# Side-chain chemistry of a nanobody interface with YbgC

The site on the acyl-CoA thioester hydrolase YbgC of Enterobacteriaceae poses a mixed chemical problem. A strand offers backbone groups for hydrogen bonding, while the helix beside it intersperses nonpolar side chains with charged residues and histidines. All structures and binding outcomes here are computational predictions, not measurements.

Target sequence: MVYHASYVAFYERARTEMLRHHHFSQQVLLAERVAFVVRKMTLEYYAPARLDDMLEVQTEITSMRGTALVFTQRIVNAENTLLNEAEVLIVCVDPTQNEASCAS

Starting nanobody sequence: QVQLVESGGGLVQPGGSLRLSCAASGFTDPIDVWGWYRQAPGKQRELVARFYSGGSTDYADSVKGRFTISGDNAKNTVYLQMNSLKPEDTAVYYCNARIIFRGGITISINYWGQGTQVTVSS

The two are predicted to dock like this:
Amino acid sequence: MVYHASYVAFYERARTEMLRHHHFSQQVLLAERVAFVVRKMTLEYYAPARLDDMLEVQTEITSMRGTALVFTQRIVNAENTLLNEAEVLIVCVDPTQNEASCAS
Amino acid sequence: QVQLVESGGGLVQPGGSLRLSCAASGFTDPIDVWGWYRQAPGKQRELVARFYSGGSTDYADSVKGRFTISGDNAKNTVYLQMNSLKPEDTAVYYCNARIIFRGGITISINYWGQGTQVTVSS
Repeated sequence: MVYHASYVAFYERARTEMLRHHHFSQQVLLAERVAFVVRKMTLEYYAPARLDDMLEVQTEITSMRGTALVFTQRIVNAENTLLNEAEVLIVCVDPTQNEASCAS
Repeated sequence: QVQLVESGGGLVQPGGSLRLSCAASGFTDPIDVWGWYRQAPGKQRELVARFYSGGSTDYADSVKGRFTISGDNAKNTVYLQMNSLKPEDTAVYYCNARIIFRGGITISINYWGQGTQVTVSS
């Protein structure tokens, strides 16, 4: 059985890959020193995964507003059975401040 | 900026034909799977056709023999030729591009276009 917290780590890896390839201005991200912070994560557990399962983490952005992103993510097994689904709210913050204060 | 732009939708009479196009721009990785999906009012989004980078294709049973998906690698574009259209084909058609990173777990990044309306009406 895959430990339920492992799904969070799998989802995080997938979001990192997508943000790296998503066409935000790389200069804005580097120059502005913007951090992406998980504000909220909601998971639905539909079926258990086995240790030997070949898992696929599917990732897409379903909403983008100013400095907030919503990701919809799913984990399926090799039979394309849905095991887990997540909705993740990401906010953009200035590392020197505590609020979602991003250069737009 | 990563972008998928659909075109070619419209109003057509039953038995008619339409050709949808989806152009991809801003991608830094090869697109592994192209897809056309559709969503009719009150229904869930459903697969219509897939085009794999190796050249193979999949079709939903409801469109086999009438629809053809094809790709043009030079233009980074996928097409859906829709022939013998029926009122049941009325829907918003969405382009999907999937980039796959394989490893201990597989990561699939999905991008969607804005959709193009297809209406088949007598």

Numbering is sequential along each chain and follows no antibody scheme. In the starting design, which is the first lead, CDR3 residues Thr106, Ser108 and Asn110 pair through their backbones with target Leu55, Val57 and Thr59. The alternating binder residues Ile105, Ile107, Ile109 and Tyr111 lie against the target helix.

## 1. Positions 106, 108 and 111

A binder with valine in place of Thr106, alanine in place of Ser108 and leucine in place of Tyr111 is predicted to be a much weaker hit than the current lead. In the lead, Thr106 rests on target Glu56, Ser108 hydrogen-bonds to that glutamate, and Tyr111 covers target Met18. The candidate cannot be placed reliably. Losing hydroxyls or the aromatic ring may be responsible, but the effects cannot be separated.

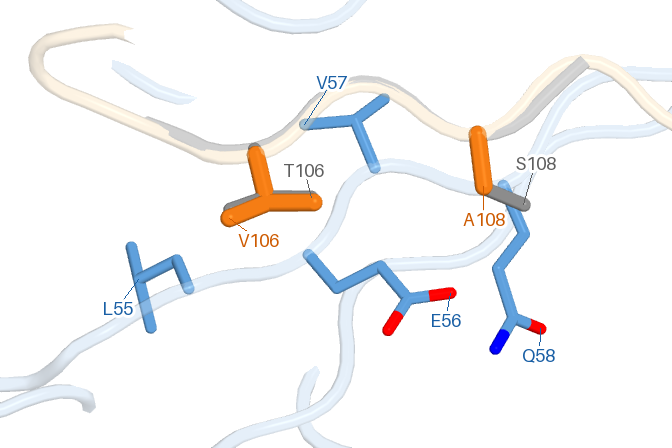
Alanine in place of Ser108 and valine in place of Thr106 near target Leu55 to Gln58, with old side chains gray, new ones orange and target residues blue. Each close-up shows one of several predicted models, with close polar atoms joined by dashes; the text counts only contacts that most of the models share.

## 2. Positions 29 and 108

Glutamate in place of Asp29, with arginine in place of Ser108, is computed to be strongly unfavorable. Asp29 in CDR1 only grazes target His21, whereas Ser108 sits within the paired strand, against target Glu56 and Gln58. Arginine might complement the glutamate's charge, yet no dependable complex emerges. Its bulk is a plausible but unproven cause.

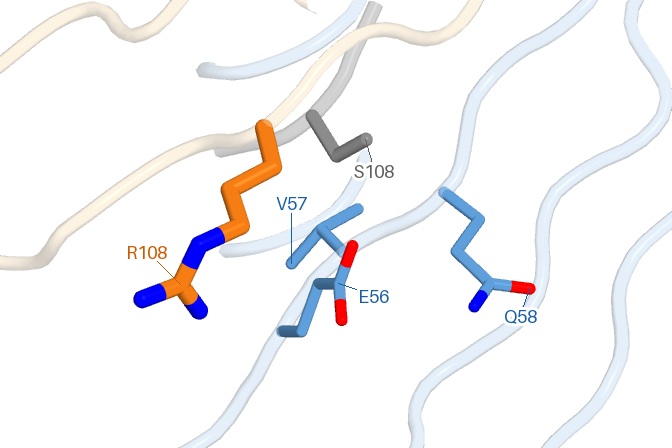
Arginine in place of Ser108, beside target Glu56, Val57 and Gln58.

## 3. Position 109

If the binder takes on tyrosine in place of Ile109, its engagement is expected to be preserved. Isoleucine touches target Met18 and Thr59. Tyrosine also reaches target Ala14, Glu17 and His22, and hydrogen-bonds to the Ala14 backbone. Binder Ser108, however, loses contact with target Gln58, which may offset those additions. The lead is unchanged.

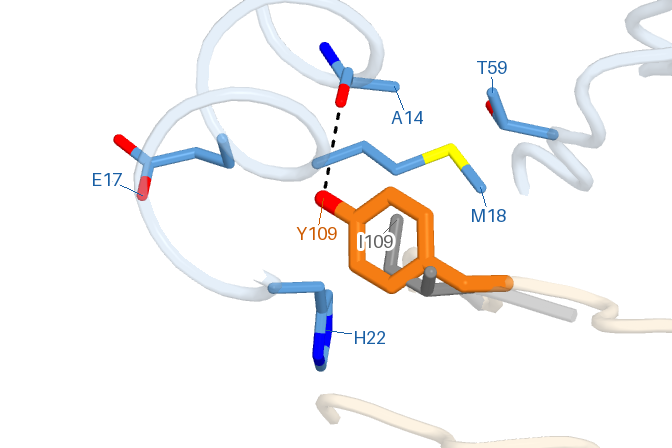
Tyrosine in place of Ile109, among target Ala14, Glu17, Met18, His22 and Thr59.

## 4. Positions 101, 104 and 106

Leucine in place of Phe101, alanine in place of Gly104 and isoleucine in place of Thr106 amount to a predicted upgrade to binding. Leu101 settles against target Glu17, which phenylalanine only brushes, and Ala104 gains a glancing contact with target Met54. Ile106 keeps the backbone pairing and spans target Met54 as well as Glu56. Better nonpolar packing probably explains the joint gain, and all three substitutions enter the current lead.

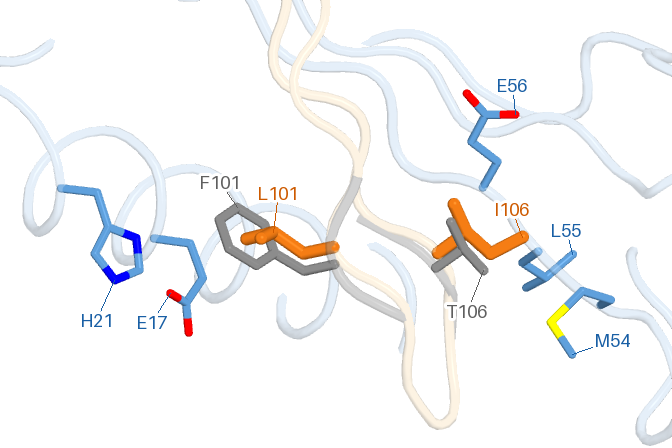
Isoleucine in place of Thr106 and leucine in place of Phe101, with target Glu17, His21, Met54 and Glu56.

## 5. Positions 101 and 107

With serine in place of Leu101 and threonine in place of Ile107, the binder is modelled as a far weaker hit than the current lead. Leu101 normally meets target Glu17, and Ile107 lies on target Arg13 and Ala14. Smaller, polar side chains probably cover this helix poorly, although the candidate gives no trustworthy geometry in which to check.

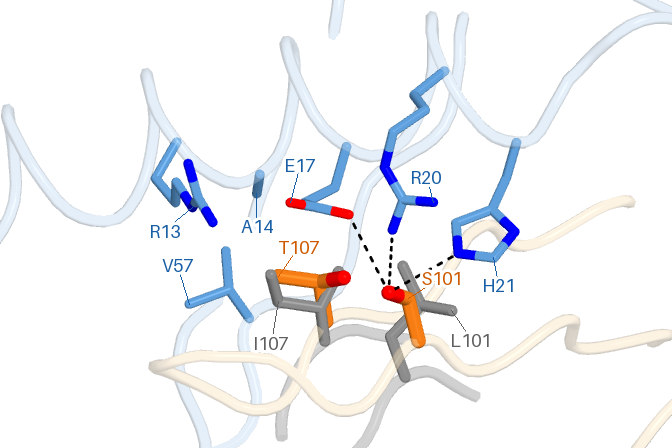
Threonine in place of Ile107 and serine in place of Leu101, near target Arg13, Ala14, Glu17 and His21.

## 6. Position 106

Histidine in place of Ile106 is predicted to be highly unfavorable against this target. Like isoleucine, it touches target Met54 and Glu56 and pairs with target Leu55 and Val57, so the contacts do not explain the loss. Histidine's greater polarity and lower preference for strands may contribute.

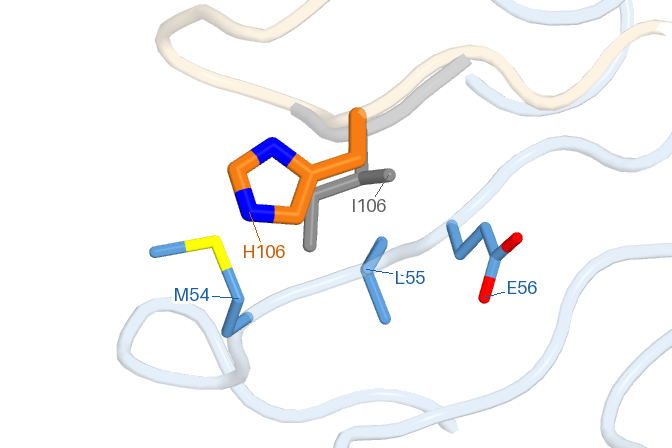
Histidine in place of Ile106, beside target Met54, Leu55 and Glu56.

## 7. Positions 106 and 109

If the binder carries alanine in place of Ile106 and leucine in place of Ile109, its predicted engagement stays about the same. Ala106 retains the backbone pairing and the contact with target Glu56 but falls short of target Met54. Leu109 lies on target Glu17 and Met18, as isoleucine does in the current lead. The substitutions could each be neutral or could cancel, and the pair is not adopted.

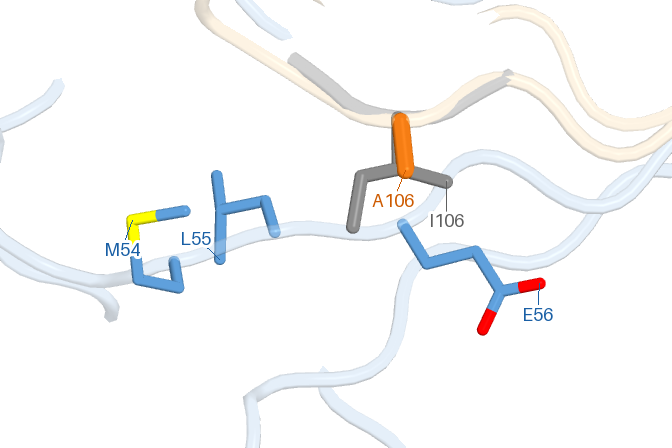
Alanine in place of Ile106, beside target Met54, Leu55 and Glu56.

## 8. Position 109

Leucine in place of Ile109, taken alone, is a computed upgrade to binding and joins the current lead. It still meets target Glu17 and Met18, while binder Ser108 loses its hydrogen bond to target Glu56, so the contacts offer no clear reason. Leucine's different branching may fit the helix better. The result also implies that alanine at 106 cancels this benefit in candidate 7.

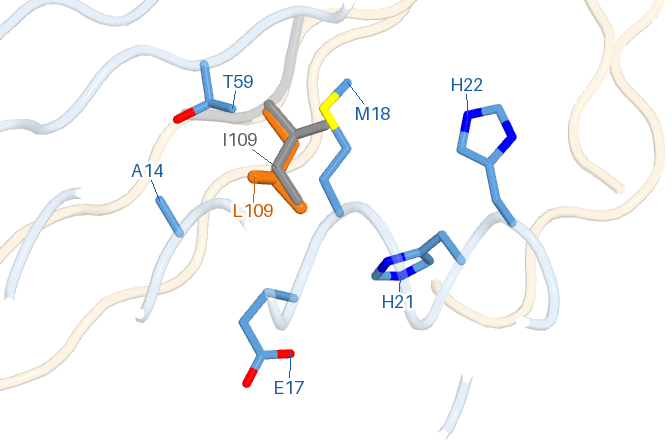
Leucine in place of Ile109, among target Ala14, Glu17, Met18 and His21.

## 9. Position 54

A binder with serine in place of Gly54 is predicted to be a hit comparable to the current lead. Neither residue at this CDR2 position makes lasting contact with the target, which fits the neutral result. Glycine stays.

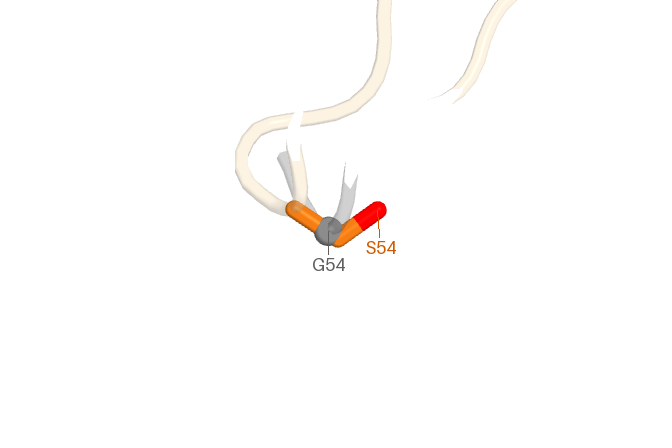
Serine in place of binder Gly54, with no target residue near enough to draw.

## 10. Positions 29 and 99

Lysine in place of Asp29, with leucine in place of Ile99, has essentially no computed effect. Both positions touch target His21 before and after. The hydrogen bond that Asp29 now makes to that histidine disappears, while binder Ser108 regains its bond to target Glu56. These changes may balance, and neither substitution is kept.

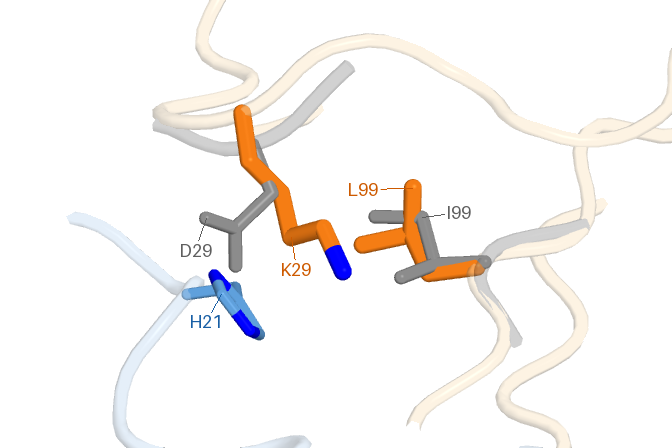
Lysine in place of Asp29 and leucine in place of Ile99, around target His21.

## 11. Positions 32 and 110

If the binder takes on asparagine in place of Asp32 and tyrosine in place of Asn110, its engagement is expected to be enhanced. CDR1 position 32 has no persistent target contact in either form. Tyr110 keeps the backbone bond to target Thr59 and adds packing against target Gln58. Target Glu56 also gains a salt bridge from binder Arg98 and a hydrogen bond from binder Ser108. The new ring may help, as may removing a negative charge from a binder that faces an acidic strand. Both substitutions are carried forward.

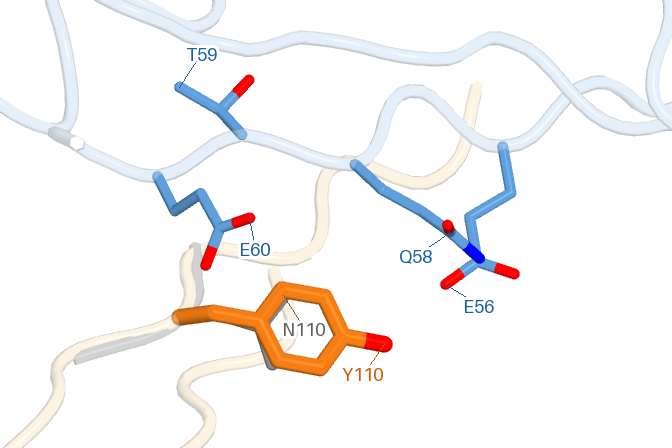
Tyrosine in place of Asn110, with target Glu56, Gln58, Thr59 and Glu60.

## 12. Positions 105, 106 and 108

Tryptophan in place of Ile105, tryptophan in place of Ile106 and leucine in place of Ser108 represent a large predicted downgrade. Trp105 extends beyond target Phe10 to Arg13, Leu55 and Val57, while Trp106 keeps isoleucine's partners. Target Glu56 loses its hydrogen bond from position 108 and its salt bridge with binder Arg98. The wider contact apparently fails to compensate for lost polar interactions or possible crowding.

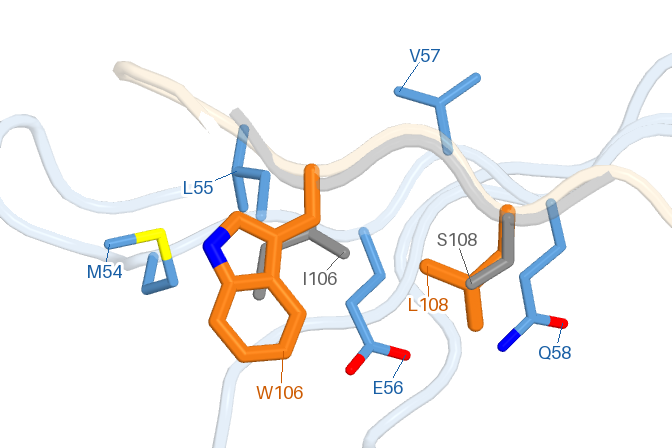
Leucine in place of Ser108 and tryptophan in place of Ile106, along target Met54 to Gln58.

## 13. Positions 101 and 110

With methionine in place of Leu101 and glutamine in place of Tyr110, the binder is a weaker predicted hit than the current lead. Methionine preserves the contact with target Glu17. Glutamine trades packing on target Gln58 for a hydrogen bond to target Glu60, and binder Arg98 loses its salt bridge. The trade may be a poor one, although methionine could share the blame.

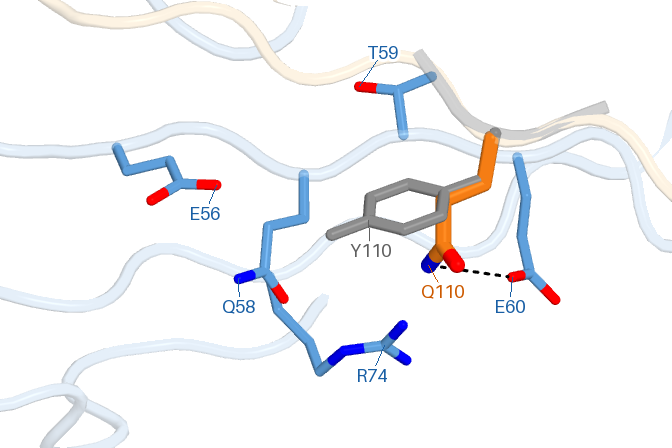
Glutamine in place of Tyr110, near target Glu56, Gln58, Glu60 and Arg74.

## 14. Positions 33, 54 and 110

Isoleucine in place of Val33, serine in place of Gly54 and phenylalanine in place of Tyr110 have no appreciable modelled effect. The first two positions form no stable contacts with the target. Phenylalanine reproduces tyrosine's packing on target Gln58 and its backbone bond to target Thr59, suggesting that the hydroxyl is dispensable. The current lead stands.

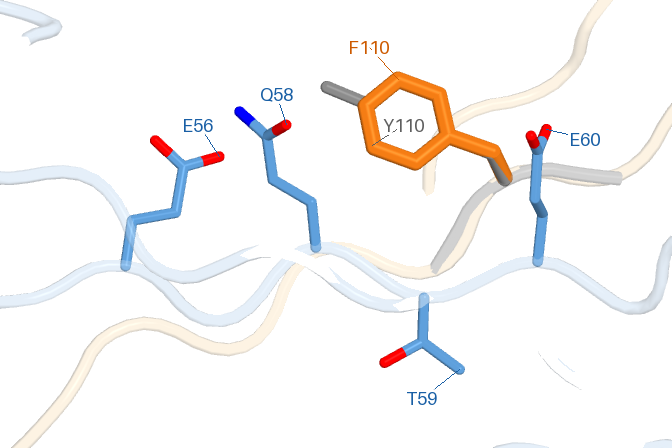
Phenylalanine in place of Tyr110, with target Glu56, Gln58, Thr59 and Glu60.

## 15. Position 108

If the binder takes on glutamate in place of Ser108, its engagement is predicted to be impaired. Backbone pairing survives, but a hydroxyl bonded to target Glu56 gives way to a negative charge close to that carboxylate. The salt bridge from binder Arg98 also disappears. Repulsion is a likely contributor, perhaps along with size.

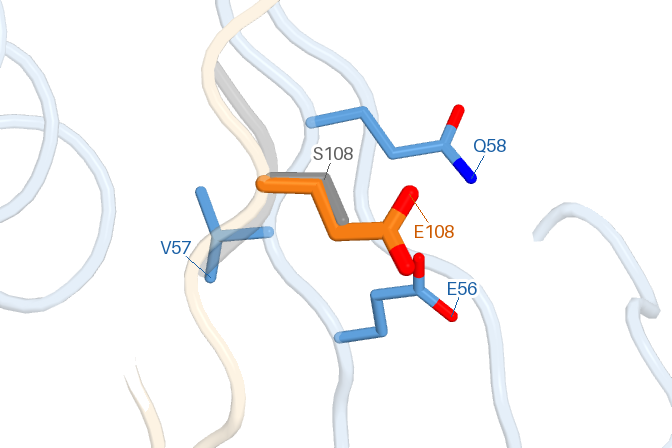
Glutamate in place of Ser108, beside target Glu56, Val57 and Gln58.

## 16. Position 108

Leucine in place of Ser108 counts as a computed downgrade to binding. It still lies against target Glu56 and Gln58, but the side-chain hydrogen bond and the binder's Arg98 salt bridge are lost. Because leucine is uncharged, bulk at 108 may itself disturb this polar arrangement. The loss is smaller than in candidate 12, suggesting that the tryptophan pair there carries its own cost.

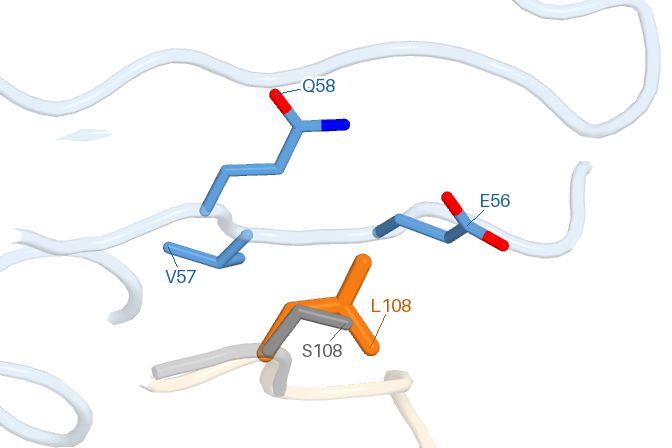
Leucine in place of Ser108, beside target Glu56, Val57 and Gln58.

## 17. Positions 108 and 110

A binder with isoleucine in place of Ser108 and asparagine in place of Tyr110 is modelled as a weaker hit than the current lead. The strands remain paired, but target Glu56 loses its bonds to binder positions 98 and 108, and position 110 no longer covers target Gln58. Either substitution could account for the decline.

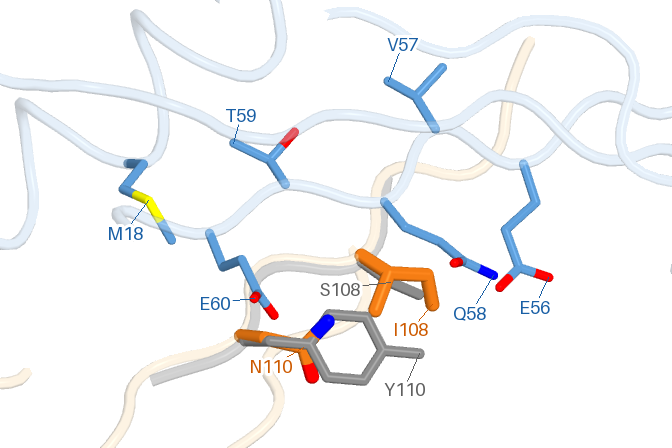
Isoleucine in place of Ser108 and asparagine in place of Tyr110, with target Met18 and Glu56 to Glu60.

## 18. Positions 26 and 111

Arginine in place of Gly26, with tryptophan in place of Tyr111, is predicted to be favorable, and both enter the current lead. Tryptophan keeps tyrosine's contacts with target Met18 and His21 and adds packing and a hydrogen bond with target His22. In CDR1, position 26 shifts its faint contact from target His21 to His23, and the hydrogen bond from Thr28 moves the same way. Binder Gln1 and Val2 gain backbone bonds to target His23 and His22, respectively. The broad indole ring, with its hydrogen-bond donor, plausibly suits this end of the helix, though its effect is not isolated from arginine's.

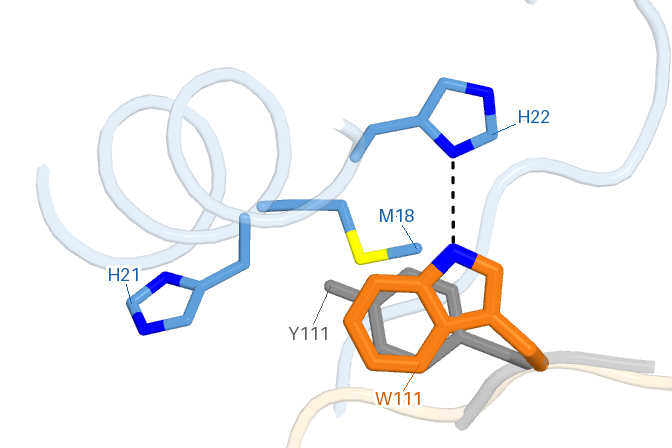
Tryptophan in place of Tyr111, against target Met18, His21 and His22.

## 19. Positions 56, 108 and 111

If the binder takes on glycine in place of Ser56, threonine in place of Ser108 and tyrosine in place of Trp111, its engagement is expected to be impaired. Binder position 56 in CDR2 makes no sustained contact. Thr108 keeps the hydrogen bond to target Glu56 but loses touch with target Gln58. Tyr111 gives up target His22, and the backbone bonds from the binder's N-terminus disappear. Binder Thr28 returns from target His23 to His21, which binder Val2 now touches, and binder Asp29 gains a salt bridge with target Arg20. These replacements appear insufficient, and the lead is retained.

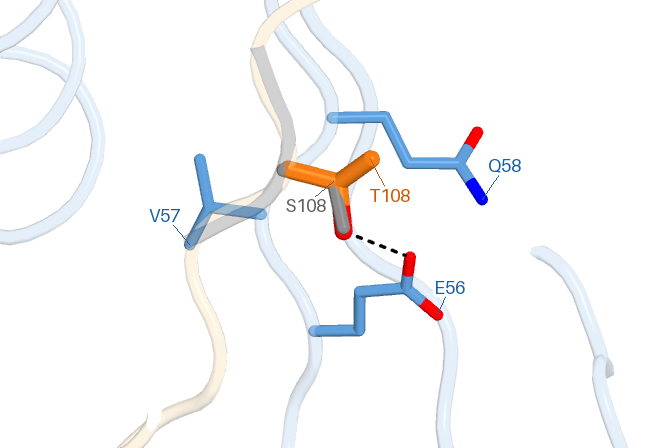
Threonine in place of Ser108, beside target Glu56, Val57 and Gln58.

## Final design and target preferences

Candidate 18 is the best overall, with a confidently modelled interface and much better predicted binding than the starting design. It differs from the start by Arg26, Asn32, Leu101, Ala104, Ile106, Leu109, Tyr110 and Trp111.

Final sequence: QVQLVESGGGLVQPGGSLRLSCAASRFTDPINVWGWYRQAPGKQRELVARFYSGGSTDYADSVKGRFTISGDNAKNTVYLQMNSLKPEDTAVYYCNARIILRGAIIISLYWWGQGTQVTVSS

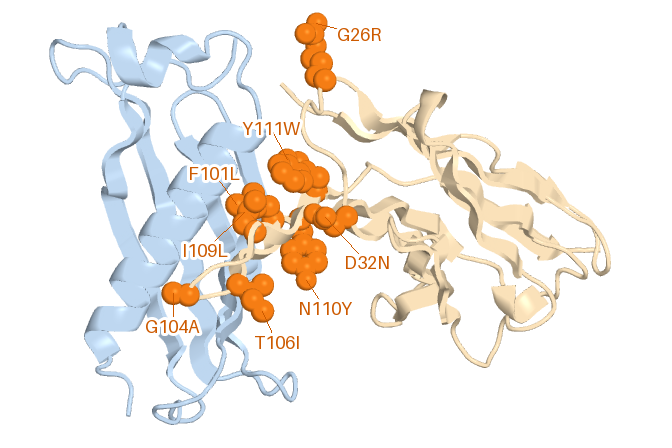
The final complex, with the target pale blue, the binder pale orange and side chains that differ from the start as orange spheres.

The predictions favor a CDR3 strand that pairs with target Leu55, Val57 and Thr59 and carries distinct chemistry on each face. Along the target strand, they favor isoleucine at binder position 106 to reach target Met54, a small serine at 108 beside target Glu56, and an aromatic ring at 110 over target Gln58. Toward the target helix, from Phe10 to His22, they favor the aliphatic binder residues Leu101, Ile105, Ile107 and Leu109, followed by Trp111. The binder's N-terminus and CDR1 add hydrogen bonds to target His21, His22 and His23, and framework Trp112 bonds to target Glu60.

The predictions disfavor acidic or bulky residues at 108 and histidine at 106. Combined substitutions also argue, less directly, against small polar residues at 101 and 107, paired tryptophans at 105 and 106, and removal of the ring at 110. Additional contacts alone do not ensure better predicted binding, so each side chain should match the size and polarity of the surface it faces.